Designing a nanobody against a BrnT family toxin

A tryptophan in a surface loop is the landmark of this site on a BrnT family toxin from Anaerolineae. The binder is a nanobody (VHH), numbered sequentially along its chain like the target, with no antibody scheme. Every structure and every effect on binding described here is computed, not measured.

Target: MKKQKALKFHWEAQKAARNEDKYGVTFEVASSVFQDWHAVYFDDEEHSQNEKREMVIGRASDRRILTCFFTRTNDAVHIIAARLATHREKKEYADANNSRVIYQIK

Starting nanobody: QVQLVESGGGSVQAGGSLRLSCAASGSIDYILGMGWYRQAPGKQRELVAAIAYDGIIDYADFVKGRFTISRDNAKNTVYLQMNSLKPEDTAVYYCKARVLNFYSSSVPEHYWGQGTQVTVSS

This is the structural model for those sequences.
């Protein structure tokens, strides 16, 4: 029987280093956001000119709420940037997971 | 193009057990996770348990060790073993899956099953 393999993550080493210097977030930690059942995904239409760029807001393994920017490859997620979620992004995360907000529209 | 089919619901006396199953089929590259929600009449749908692709499990507080979620990755199937059932567990139980397809979707899609009724009588 085949098991589903772990989700693969790729990134450019120089971008990861600059991101950690700038935001205090490693891409290893950012990749853990994909394990958050409550994570919220969006298209990043502002930056999706030549390739489909996406973002995810979720709780990372270090318990911070992060926003991670990524693209999909044939068999992996390519991480572009990651940082702490903004106040608006944290609200988006909370609203998407708040059953009161979800059920207002019935 | 993903279908979720729940089974295993039914009626049981308080203190009894039931085992729910949910099988996912269709166009699936990667399952990020699967989980169970429930909805009682007049109440909002609430999380019961979820299991991520790497095995990380999230239980609602009201579960208190009475329910166990598990997964068979080879069959794209998730299970909910429900023990020590109480009348307040009466609800429709829904399976949910989050799927990442590398070719077809701009965001990871959420899919819901049709629901299976669980009724616990005192």

At the start, nanobody Y37, A50, K96 and R98 gather around that tryptophan, target W37. CDR1 meets the target's N-terminal segment, while CDR3 reaches target Y41 and R72. Each design mutates the template, meaning the best nanobody so far, and is compared with it.

1. N101E changes a CDR3 residue whose backbone hydrogen-bonds to target R72. Predicted affinity is lower. The glutamate keeps that bond but forms no salt bridge with the arginine, so it may add a charge near the interface without compensation. Nanobody Y30 also trades target Q4 for D75.

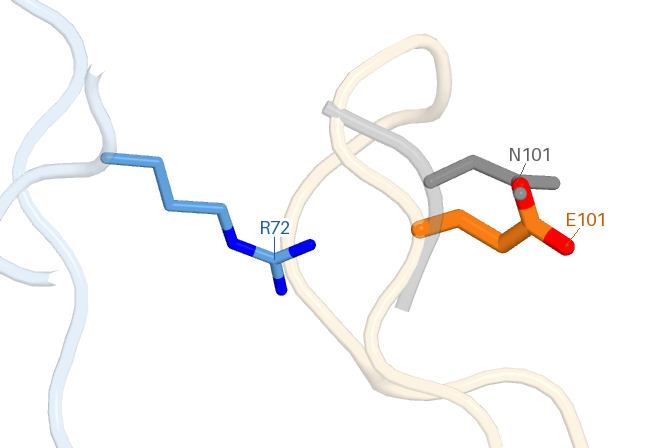
N101E beside target R72, with the old side chain gray, the new one orange and target residues blue. Each close-up shows one of several predicted models, with close polar atoms joined by dashes; the description keeps to bonds found in a majority of the models.

2. G35H replaces a CDR1 glycine that only grazes target W37. The design scores far below the template. The complex can no longer be modelled reliably, so any explanation is tentative, but the histidine probably takes space the tryptophan needs.

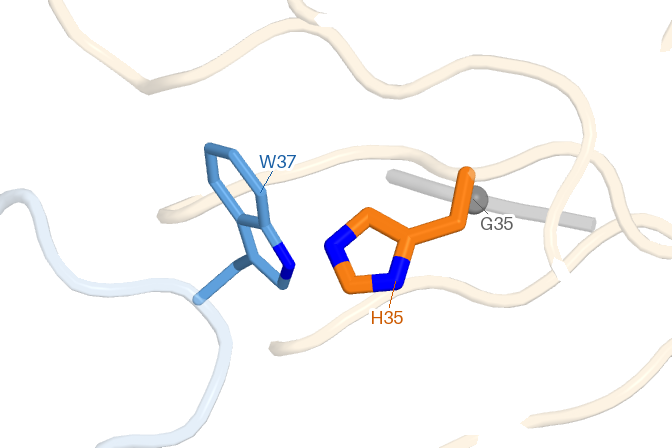
G35H and target W37.

3. I31F alters a CDR1 residue that hydrogen-bonds to target Q4 through its backbone. This is predicted to impair binding, and the nanobody's placement becomes uncertain. A backbone bond needs no particular side chain, so the bulky ring may instead disturb the loop.

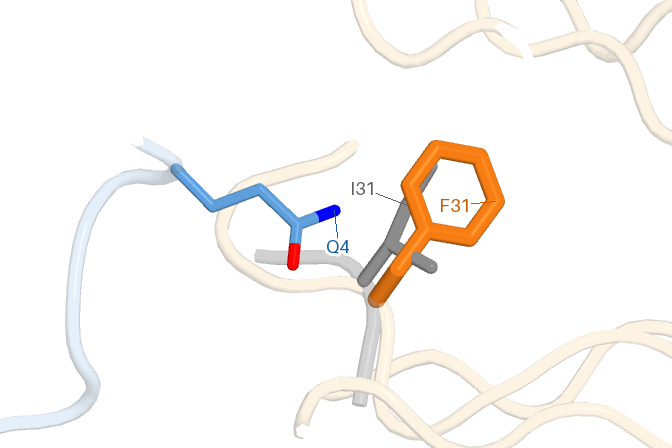
I31F and target Q4.

4. G35I puts a branched aliphatic side chain on the glycine at the edge of target W37. Predicted affinity is much lower, again without a trustworthy model of the complex. Hydrophobic character does no better than histidine, which suggests a lack of room.

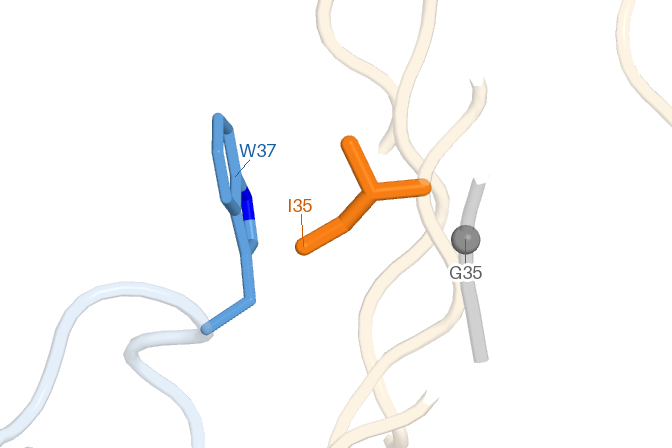
G35I next to target W37.

5. V107W enlarges a CDR3 valine lying against target Y41, F42 and D43. The design ranks level with the template, so valine stays. The indole touches target Y41, F70, R72 and V77, but nanobody N101 and S106 lose their backbone bonds to R72. Gains and losses may cancel.

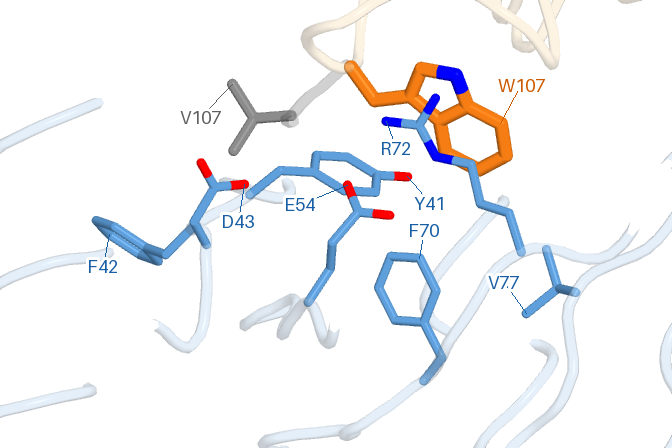
V107W among target Y41, F42, D43, E54, F70, R72 and V77.

6. P108V swaps out a CDR3 proline resting on target Y41. It is predicted to improve binding and becomes the template. Valine keeps the Y41 contact, while nanobody S104 gains a backbone bond to target R72, L47 reaches target W37 and A52 reaches target Q35. Some contacts go, including the bond from nanobody S105 to target K52. Removing proline's constraint plausibly lets the loop settle better.

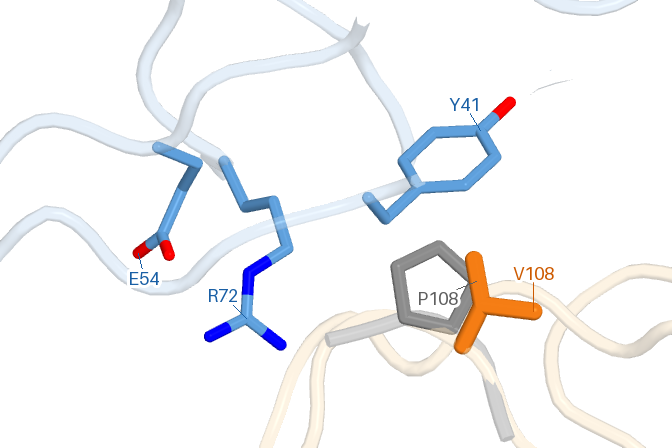
P108V with target Y41, E54 and R72.

7. V107P changes the neighboring valine, which now touches target Y41, E54, F70 and R72. The design ranks lower. Proline touches the same residues, so its contacts don't explain the drop. Its restricted backbone may suit this stretch of CDR3 poorly.

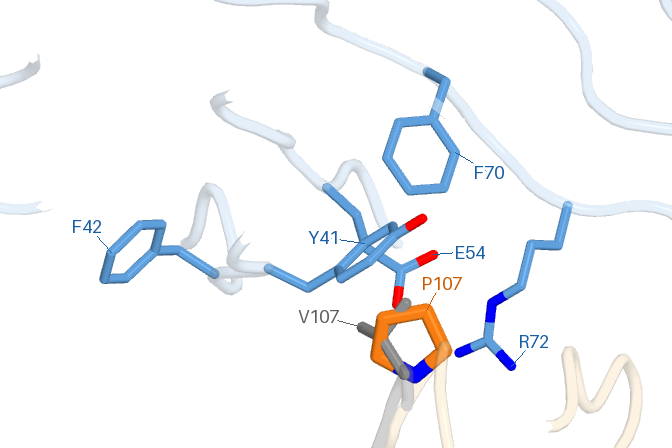
V107P among target Y41, F42, E54, F70 and R72.

8. D58G removes a CDR2 side chain that hydrogen-bonds to target H38. This is predicted to diminish binding. The glycine only brushes target Y103, and the nanobody moves, losing contacts that include R98 to target A39 and F102 to target L7. The aspartate likely helps set the binding orientation.

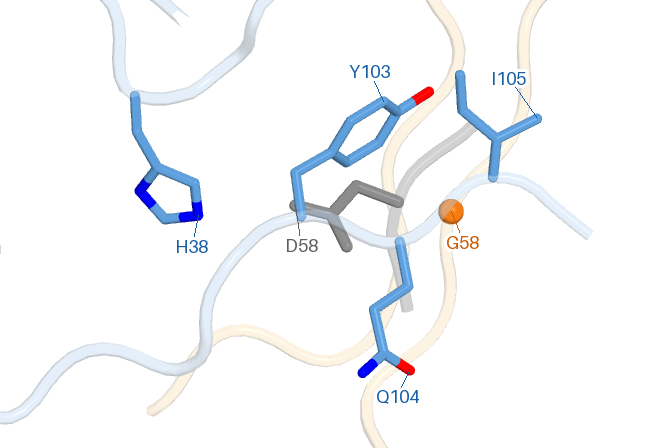
D58G with target H38, Y103, Q104 and I105.

9. I31D puts an acid at the CDR1 position whose backbone bonds to target Q4. Predicted affinity is essentially unchanged, and the mutation is not kept. The aspartate hardly meets Q4, but nanobody I28 takes over the backbone bond and D29 engages target K5. The loop seems able to adjust to a small polar residue more readily than to phenylalanine.

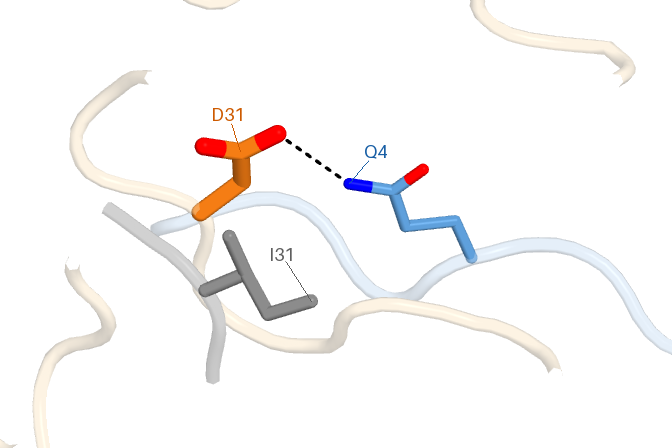
I31D near target Q4.

10. R98K changes a CDR3 arginine that lies against target W37 and hydrogen-bonds to the backbone of W37 and A39. The design scores above the template and replaces it. Lysine keeps these interactions, and nanobody V107 loses target Y41, so the contacts offer no clear reason. Perhaps the slimmer amine fits better against the backbone carbonyls.

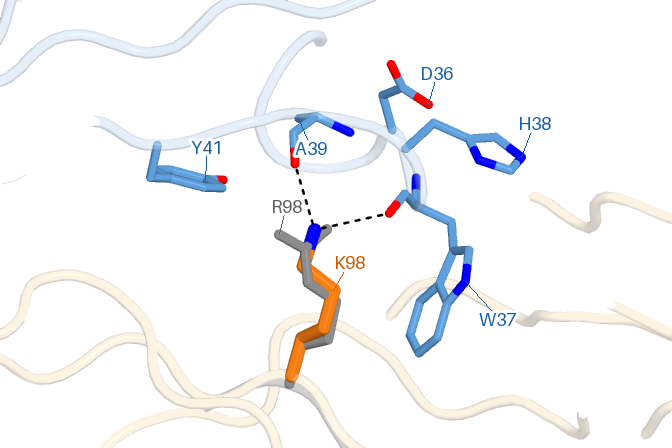
R98K with target D36, W37, H38, A39 and Y41.

11. V107P is tried with K98 present, where the valine touches target D43, E54, F70 and R72. Predicted affinity is again lower. Proline exchanges D43 for Y41 and keeps the rest. A similar footprint on both templates points toward backbone geometry as the likely cost.

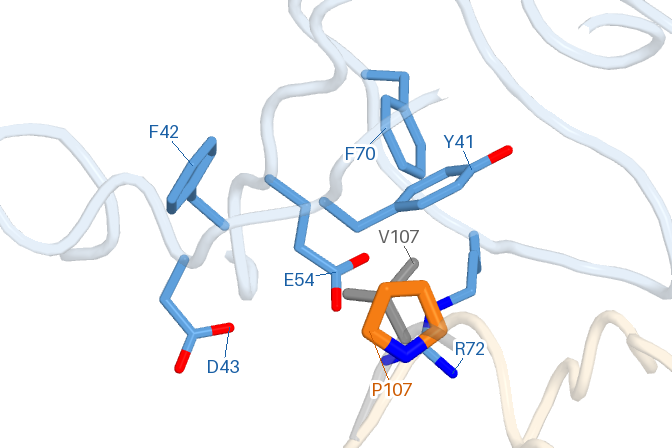
V107P with target Y41, F42, D43, E54, F70 and R72.

12. S105D adds a charge to a CDR3 residue whose backbone, in this template, bonds to target K52. It scores about the same and is left out. The bond persists and no salt bridge appears, so the side chain probably contributes little.

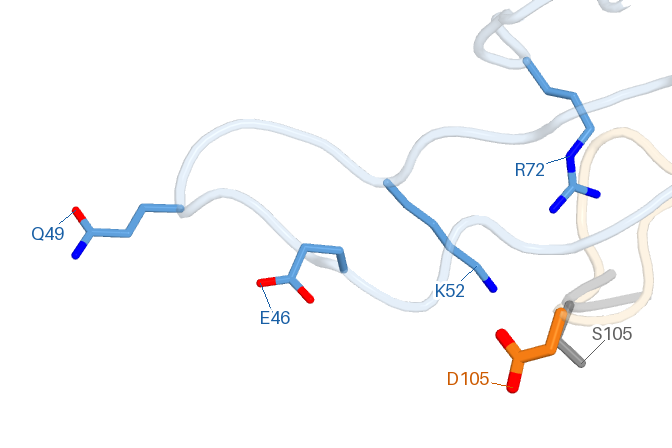
S105D with target E46, Q49, K52 and R72.

13. Y30I replaces a CDR1 tyrosine that contacts target Q4, A6 and L7 and hydrogen-bonds to the backbone of K5 and L7. Predicted binding holds steady, and the template keeps tyrosine. Isoleucine touches target K5, A6 and L7 without those bonds, and the nanobody repositions. Its D29 gains a salt bridge and a backbone bond with target K5, which may offset the loss.

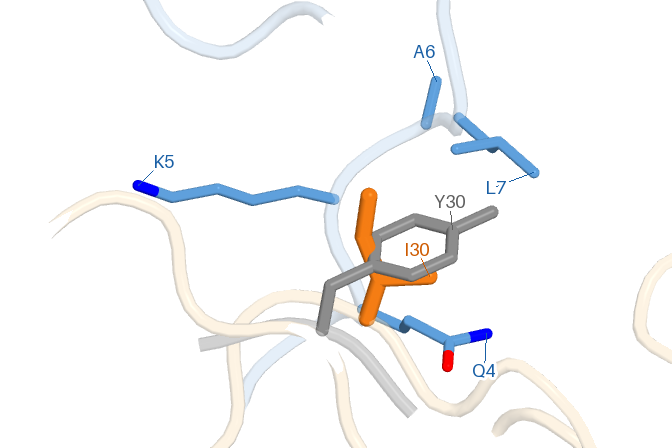
Y30I along target Q4, K5, A6 and L7.

14. G35L places leucine at the glycine bordering target W37. It is predicted to impair binding severely, and no dependable binding arrangement emerges. Histidine, isoleucine and leucine differ in shape and polarity yet fare alike, so bulk is the likely problem.

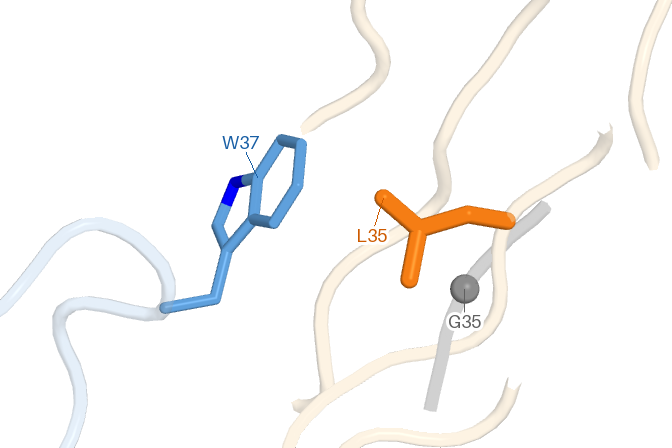
G35L beside target W37.

15. F102S removes a CDR3 ring nestled against target L7, D75 and A76. The design ranks far lower, and the model cannot place the nanobody with confidence. The phenylalanine probably acts as a hydrophobic anchor between the target's N-terminal segment and the turn around D75, a gap serine is too small and polar to fill.

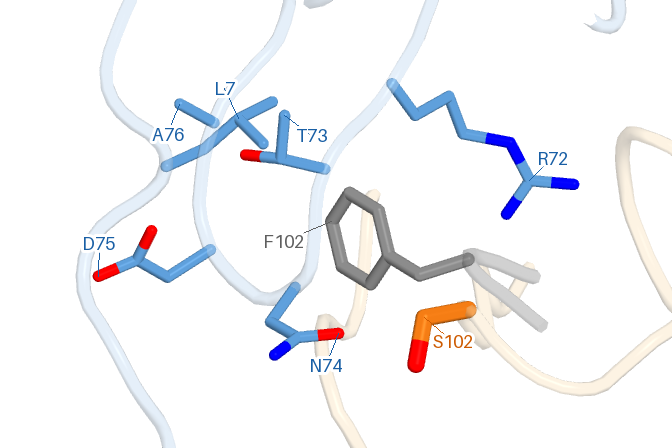
F102S with target L7, R72, T73, N74, D75 and A76.

16. Y53M changes a CDR2 tyrosine that lies along target Q4 and K5 and hydrogen-bonds to their backbone. Predicted affinity barely moves, so the mutation is not carried forward. Methionine makes only glancing contact with target Q4 and Q35. The tyrosine's bonds may be worth little because the target's terminal segment is flexible and exposed to water.

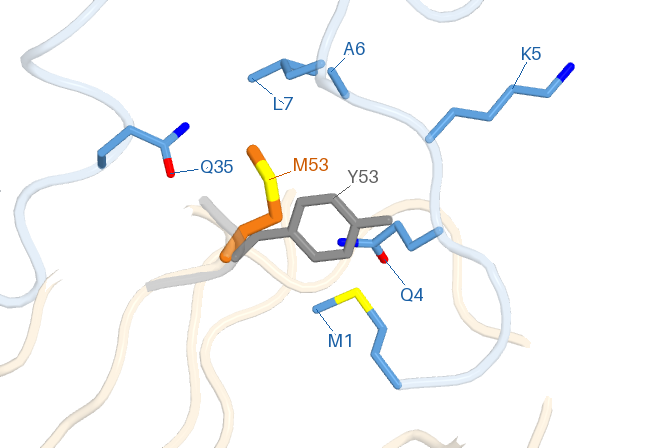
Y53M with target M1, Q4, K5, A6, L7 and Q35.

17. D54I replaces a CDR2 aspartate that touches target Q35 and bonds to it through the backbone. The design ties with the template, which is retained. Isoleucine still touches Q35 without the bond. Nanobody Y30 loses its bonds to target K5 and L7 while D29 gains one to K5. The acid itself appears dispensable.

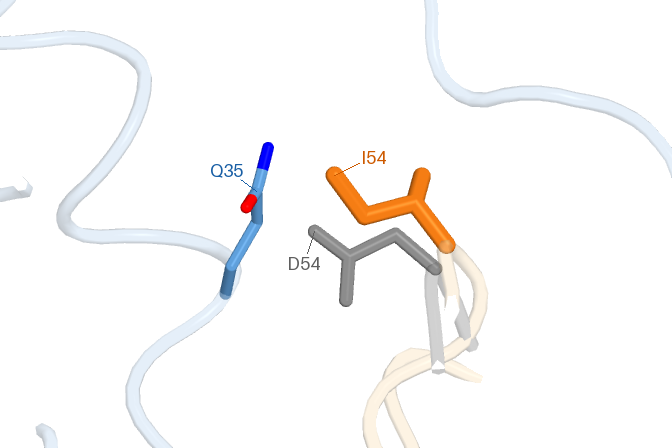
D54I against target Q35.

18. A52M lengthens a CDR2 alanine in contact with target Q35. It is predicted to boost binding and joins the template. Methionine extends across target Q35, D36 and W37, and nanobody Y53 gains a bond to the backbone of target A6, although K98 loses its bond to target A39. The flexible nonpolar chain probably fills spare room beside the tryptophan.

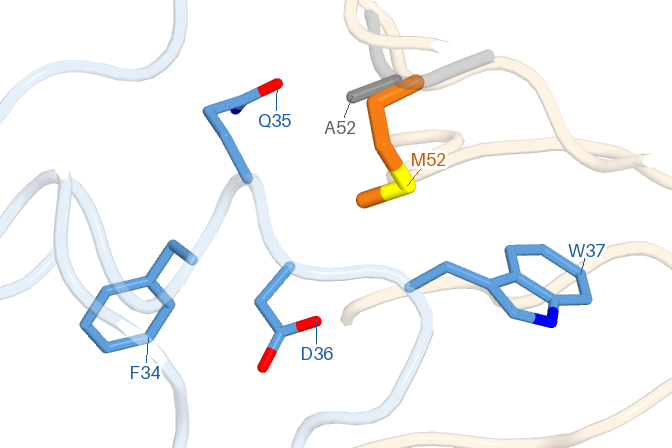
A52M with target F34, Q35, D36 and W37.

19. Y30I is tried with M52 present, where the tyrosine contacts target Q4, A6 and L7 and bonds to the L7 backbone. This time the design scores below the template. Isoleucine touches only target K5 and L7, nanobody Y53 loses its bonds to target Q4 and A6, and F102 leaves target L7. Nanobody D29 gains no salt bridge here, which may explain why a previously neutral mutation now has a cost.

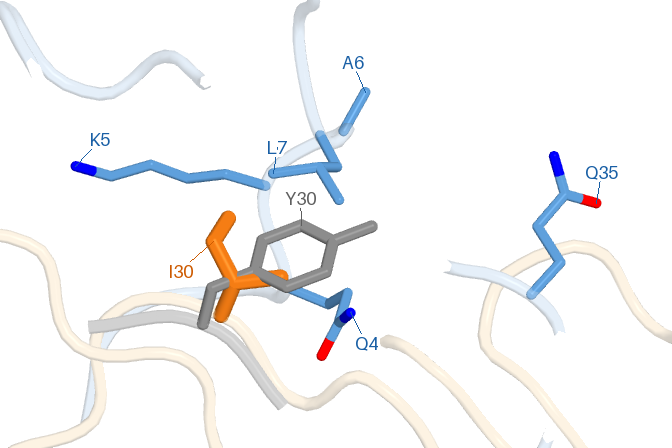
Y30I with target Q4, K5, A6, L7 and Q35.

The best design overall is A52M/R98K/P108V. Its predicted affinity is much higher than that of the starting nanobody, and its interface is modelled with confidence.

Final nanobody: QVQLVESGGGSVQAGGSLRLSCAASGSIDYILGMGWYRQAPGKQRELVAAIMYDGIIDYADFVKGRFTISRDNAKNTVYLQMNSLKPEDTAVYYCKAKVLNFYSSSVVEHYWGQGTQVTVSS

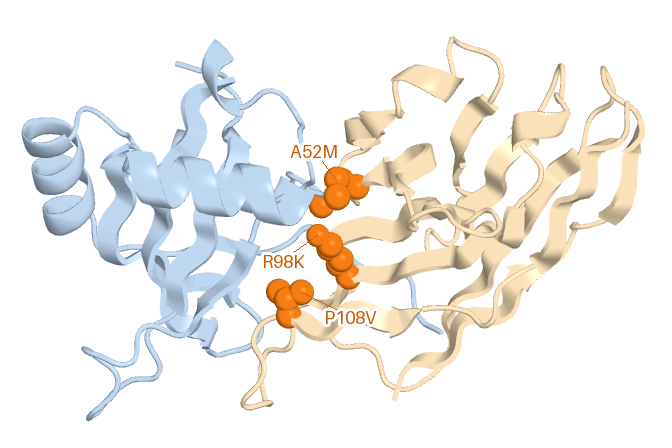
The final complex, with the target pale blue, the nanobody pale orange and the mutated side chains as orange spheres.

The predictions favor a binder that encloses target W37 without crowding it. Nanobody Y37, L47, A50, M52, K96 and K98 line that pocket, though only positions 52 and 98 were varied. They favor methionine over alanine at 52 and lysine over arginine at 98. Position 35 is best left as glycine, since every larger residue tried there is predicted to be very costly.

Around the pocket, the models favor the large hydrophobic ring of F102 against target L7 and A76, and the D58 hydrogen bond to target H38. Target R72 is held by the CDR3 backbone, and acids at nanobody 101 or 105 bring no predicted gain. Valine suits 107 and 108, by the target's strand surface around Y41 and F70. Tryptophan is tolerated at 107, while proline is disfavored at both.

Toward the target's N-terminus and Q35, the predictions are more forgiving, and nanobody positions 53 and 54 accept the nonpolar replacements tried. Even there, they favor avoiding phenylalanine at 31 and keeping tyrosine at 30 once M52 is in place.